Fitting a helical minibinder to a DUF1311 protein

A protein surface that mixes amides, hydroxyls and charges with nonpolar patches poses a problem of compensation: a binder must cover the nonpolar parts while making up for the water it strips from the polar ones. Such is the case with the helices and loops of this target, a DUF1311 domain-containing protein from Hyphomicrobiales. All structures and changes in binding described here are predictions, not measurements.

Target sequence: MSLNDAQGSCSAANADYSAMWDCVRGRVANGTAGMMNNEMGIRYMAYGDALNEQYRAGQVSSAQAKYLLSQELARGNAEFNAKYHPTVCRTQVVFGTLQTMCN

Starting binder: MSREEKLRIVLQQISNALMQQKYGAEILREAVEDDPEWVRTQALKGLRGLEAIERFIEEAEELSPEEMEKLIRKAEELKREYEEILREVS

The 90-residue starting binder has no well-defined bound position and serves as the first baseline. Each step mutates the binder and is compared with the baseline, the best design up to that point.

The first step changes glutamine 20 and alanine 25, both in helix 1, to tyrosine, and isoleucine 53 in helix 2 to phenylalanine. Computed binding is essentially unaltered. The added aromatic surface yields no reliable placement on the target, and the baseline stays.

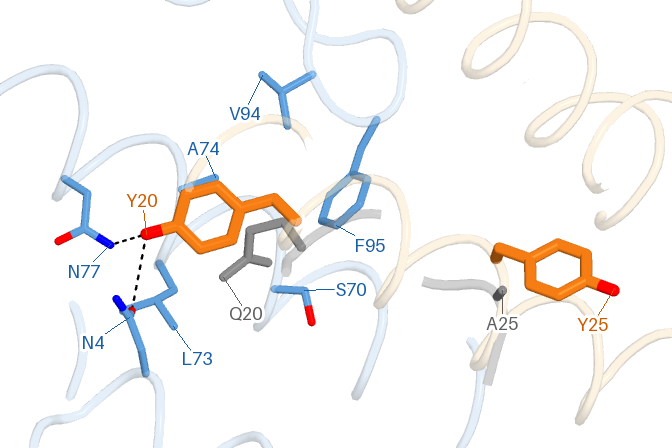
Glutamine 20 and alanine 25 to tyrosine near the target's Asn4, Ser70 and Phe95, with old side chains gray, new ones orange and target residues blue. Dashes in these pictures mark polar contacts in a single prediction; some don't hold up in repeat predictions, and the text doesn't count them.

For isoleucine 27 to glycine and alanine 31 to valine in helix 1, with tyrosine 82 to arginine in helix 3, the predicted outcome is a loss. Glycine tends to destabilize helices, but there are no dependable contacts to reveal the cause.

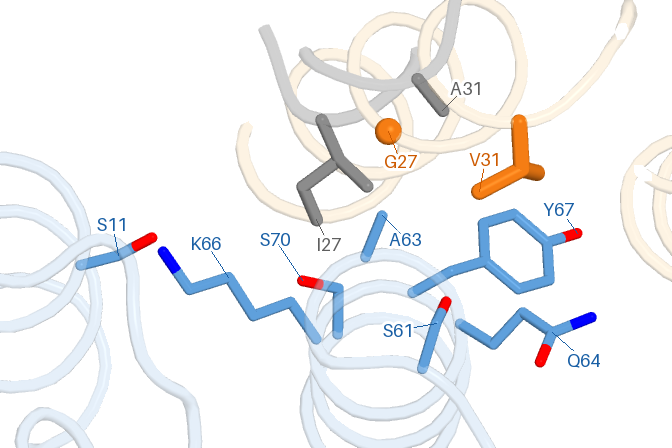
Isoleucine 27 to glycine and alanine 31 to valine, with the target's Ala63, Lys66 and Tyr67.

Glutamine 42 to methionine and lysine 45 to tyrosine in helix 2, together with tyrosine 82 to alanine, probably make a worse binder. Its position remains uncertain. This step and the previous one both remove the binder's Tyr82, though neither isolates its role.

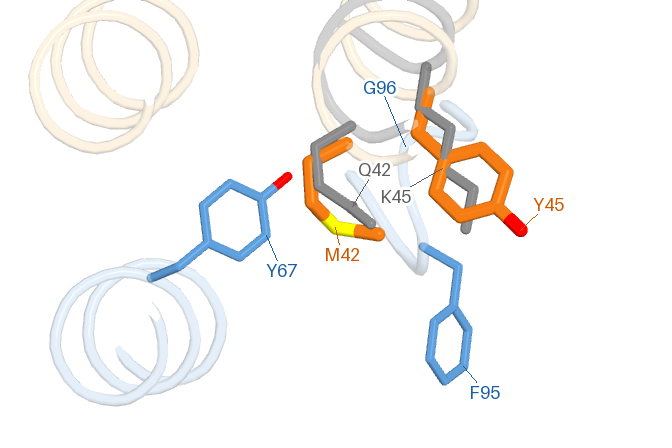
Lysine 45 to tyrosine and glutamine 42 to methionine, with the target's Tyr67, Phe95 and Gly96.

Next come alanine 17 to glycine and glycine 24 to lysine in helix 1, and phenylalanine 56 to valine in helix 2; the computed verdict is detrimental. Again, no trustworthy interface is available to explain it.

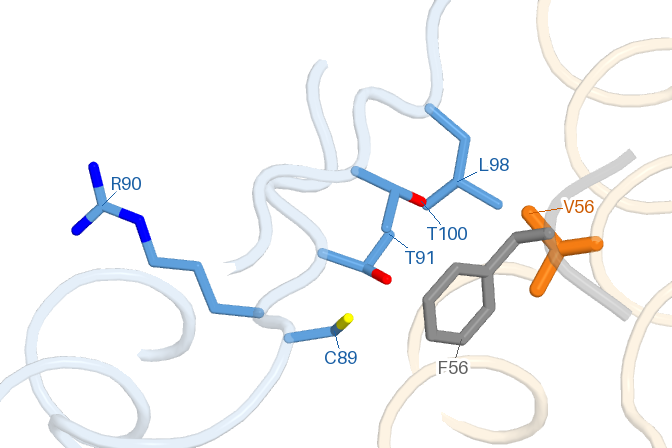
Phenylalanine 56 to valine, with the target's Arg90, Thr91 and Leu98.

With lysine 6 to tyrosine and tyrosine 23 to phenylalanine, the predicted affinity trails that of the baseline. Helix 1 gives up a charge and a hydroxyl, and still finds no definite seat.

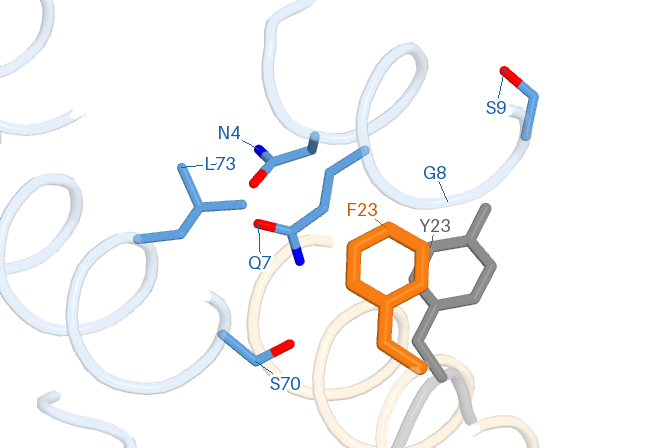
Tyrosine 23 to phenylalanine, with the target's Asn4, Gly8 and Ser70.

Alanine 31 to asparagine, paired with glycine 49 to threonine in helix 2, gives weaker computed binding. The placement is unresolved here too, so the starting design remains the baseline.

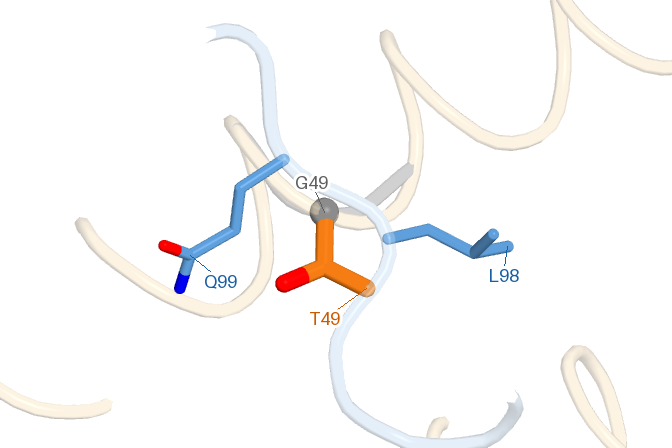
Glycine 49 to threonine beside the target's Leu98 and Gln99, with the old binder laid onto the new pose.

For glutamine 13 to isoleucine in helix 1 and lysine 45 to glutamine, the predicted outcome is a large gain. A defined complex emerges, in which the binder's Ile13 rests against the target's Asn81 and its Gln45 against the target's loop residue Gly96. A compact hydrocarbon is plausibly easier to bury than an amide, although the two mutations share the credit. Both enter the new baseline.

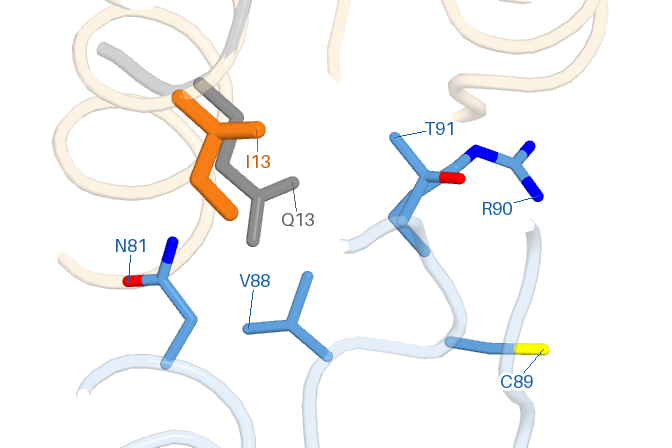
Glutamine 13 to isoleucine, with the target's Asn81, Val88 and Arg90.

Glutamate 30 to isoleucine in helix 1 and glutamate 59 to glutamine in helix 2 are probably a neutral change. Position 30 exchanges a salt bridge to the target's Lys66 for a grazing contact with Ala63, while position 59 remains hydrogen-bonded to the target's Arg90. The binder's Asn16 and Met19 let go of the target's Asn4, but its Tyr23 and Asp34 gain hydrogen bonds to the target's Ser11 and Ser61. These trades may cancel, and the baseline stands.

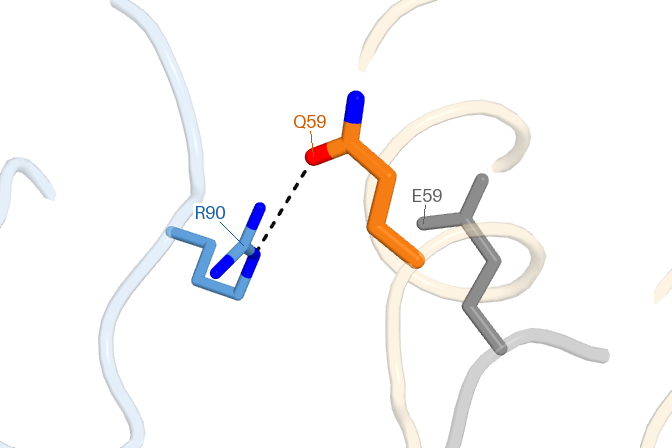
Glutamate 59 to glutamine, with the target's Arg90.

The next step takes asparagine 16 to glutamate, tyrosine 23 to asparagine and glycine 24 to asparagine, all in helix 1, and is judged highly beneficial to predicted binding. Position 24, which only brushed the target's Phe95, now lies against Tyr67 and hydrogen-bonds to Ser70, a natural pairing for a short amide. Elsewhere the interface gives ground: Glu16 touches the target's Asn4 without the former hydrogen bond, Asn23 only skims the target's Gly8 and Asn4, and the binder's Gln45 leaves the target's Gly96. Asn24 is thus the likeliest contributor, though it is not tested alone. All three mutations are carried forward.

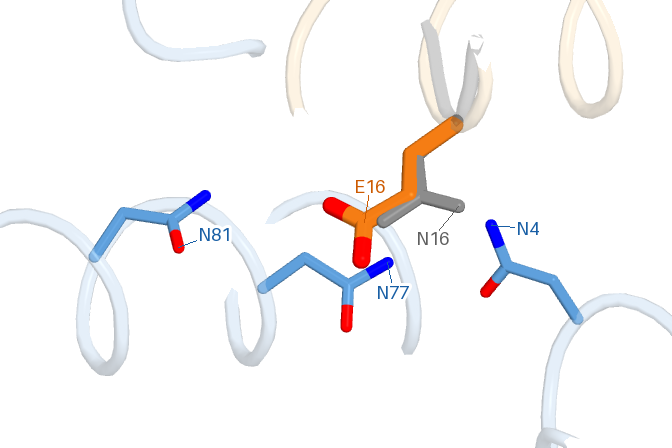
Asparagine 16 to glutamate, with the target's Asn4, Asn77 and Asn81.

With isoleucine 13 to glutamine, asparagine 24 to glycine and glycine 49 to valine, the expected affinity falls far below the baseline's. The defined complex dissolves. The reversions remove side chains that engaged the target's Asn81, Tyr67 and Ser70, and valine adds branching where glycine lightly met the target's Thr97 and Leu98. Any of these could be responsible, and none is kept.

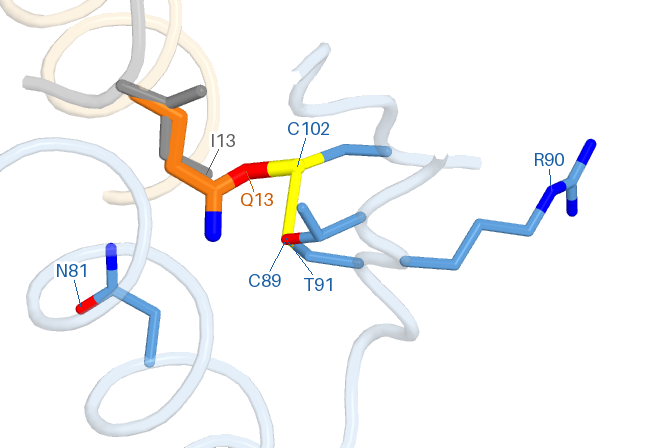
Isoleucine 13 to glutamine, with the target's Asn81, Arg90 and Thr91.

Isoleucine 13 to glutamine, this time with tryptophan 38 to phenylalanine in helix 2, gives much weaker computed binding. Gln13 still lies against the target's Asn81, while the smaller ring at position 38 keeps the target's Gln64 and Tyr67 but loses Ala63. New hydrogen bonds, from the binder's Gln20 and Gln42 to the target's Asn4 and Tyr67, do not compensate. Both steps that restore Gln13 fare badly, suggesting that this position needs nonpolar character, although the lost indole may also matter.

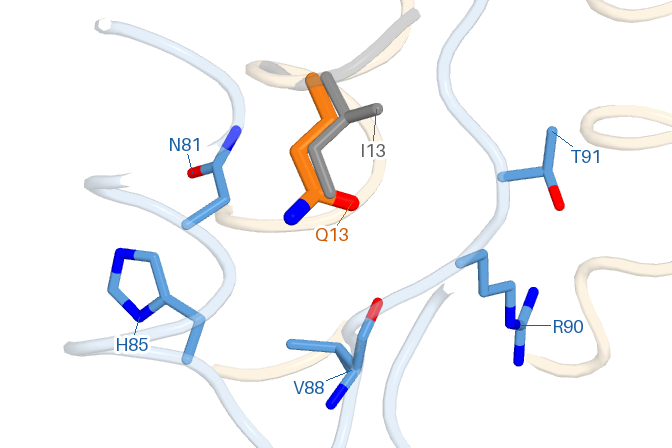
Isoleucine 13 to glutamine, with the target's Asn81, His85 and Val88.

For methionine 19 to glutamate and glutamate 30 to lysine, both in helix 1, the predicted outcome is a large loss. The binder no longer has a credible placement. Met19 lay against the target's Asn4 and Asp5, and Glu30 paired with the target's Lys66, so each mutation brings like charges together. Repulsion is a reasonable inference.

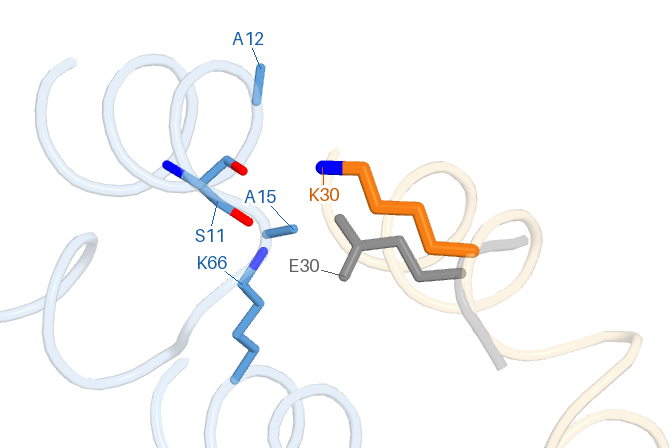
Glutamate 30 to lysine near the target's Ser11 and Lys66, with the variant laid onto the earlier design's pose.

Glutamate 30 to isoleucine with glutamine 42 to alanine probably makes a far worse binder. The salt bridge to the target's Lys66 disappears, though Ala42 still touches the target's Tyr67. The binder's Ile27 and Met19 lose the target's Tyr67 and Asp5, respectively, while its Gln45 regains Gly96 on the target. Since Ile30 was tolerated in an earlier setting, suspicion falls on the shortened side chain at position 42.

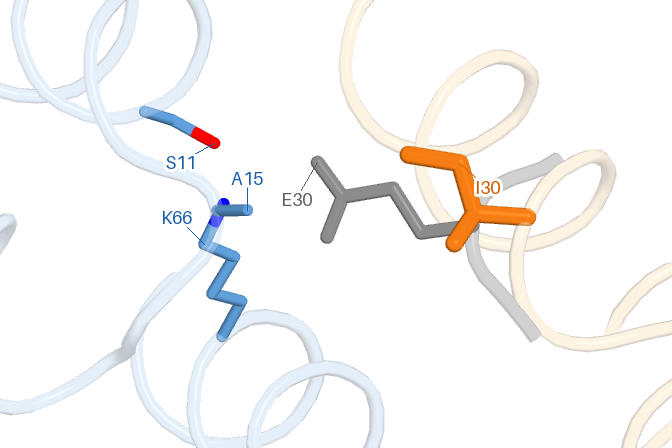
Glutamate 30 to isoleucine, with the target's Ser11, Ala15 and Lys66.

On glutamine 20 to threonine and glycine 49 to glutamate, the computed verdict is beneficial. Position 20 trades packing against the target's Ala74 for a hydrogen bond to Asn4, and Glu49 skirts the target's loop from Val94 to Gly96. The binder shifts: its Glu16 now meets the target's Asn77 and hydrogen-bonds to Asn81, its Asn23 bonds to the backbone of the target's Asn4, and its Met19 leaves the target's Asp5. Better alignment of the polar groups on helix 1 may explain the gain. Both mutations join the baseline.

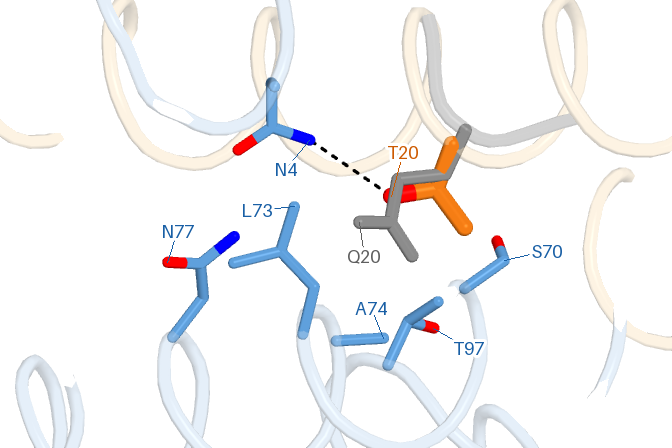
Glutamine 20 to threonine, with the target's Asn4, Ala74 and Asn77.

With glutamine 45 to alanine and phenylalanine 56 to leucine, the predicted affinity roughly equals the baseline's. Position 45 has no lasting target contact in either form. Phe56 lay against the target's Gln92, whereas leucine only grazes Arg90 and Thr91, so this edge of the interface appears forgiving. Neither mutation is adopted.

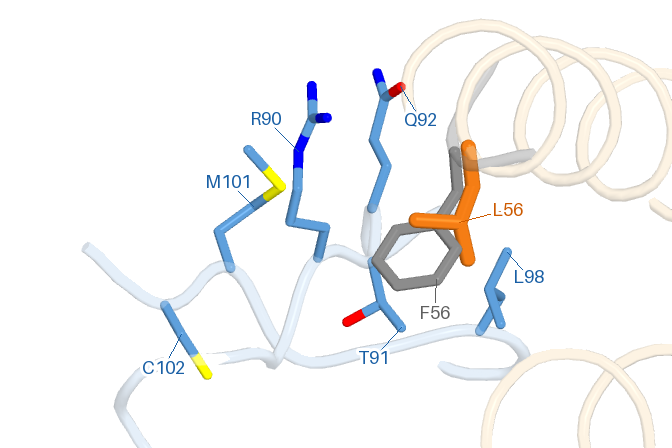
Phenylalanine 56 to leucine, with the target's Arg90, Thr91 and Gln92.

Glutamate 30 to tyrosine, glutamine 42 to isoleucine and, in a loop away from the interface, glutamate 61 to methionine leave computed binding about the same. The salt bridge to the target's Lys66 is lost. Ile42 covers the target's Tyr67 without glutamine's hydrogen bond, and the binder shifts so that its Ile27 and Leu28 leave that ring. These contacts seem dispensable here, perhaps because isoleucine supplies bulk that alanine could not. The baseline is retained.

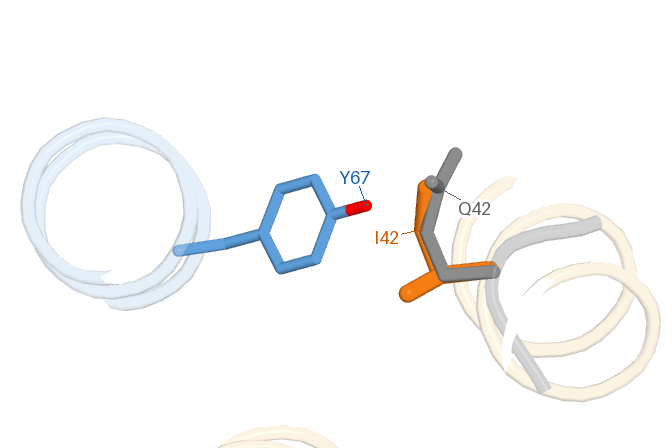
Glutamine 42 to isoleucine, with the target's Tyr67.

The best design overall carries Ile13, Glu16, Thr20, Asn23, Asn24, Gln45 and Glu49. It is predicted to bind far better than the start, with a confidently modelled interface.

Final binder: MSREEKLRIVLQIISEALMTQKNNAEILREAVEDDPEWVRTQALQGLRELEAIERFIEEAEELSPEEMEKLIRKAEELKREYEEILREVS

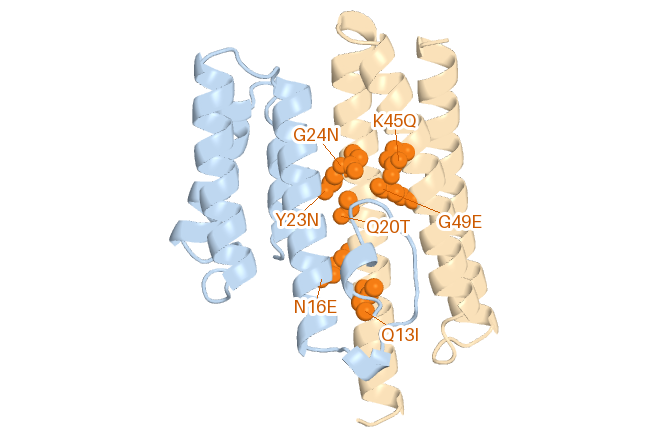
The final complex, with the target pale blue, the binder pale orange and side chains that differ from the start as orange spheres.

For this target, the predictions favor a first helix with a polar middle between nonpolar patches. At one end, the binder's Ile13 sits against the target's Asn81 and Met101, with its Lys6, Ile9 and Val10 gathered around the target's Val88. In the middle, the binder's Glu16, Thr20, Asn23 and Asn24 offer hydrogen bonds to the target's Asn81, Asn4 and Ser70. At the other end, the binder's Ile27 and Leu28 join Trp38 and Gln42 from helix 2 around the target's Tyr67, where a large ring at 38 and a side chain bigger than alanine at 42 look preferable.

Binder positions 45 and 56 allow some latitude, as does 30, whose salt bridge appears optional. The predictions argue against glutamine at 13, glycine at 24, and charges at 19 and 30 that match those of the target's Asp5 and Lys66. Each of these preferences is inferred from mutations made in combination.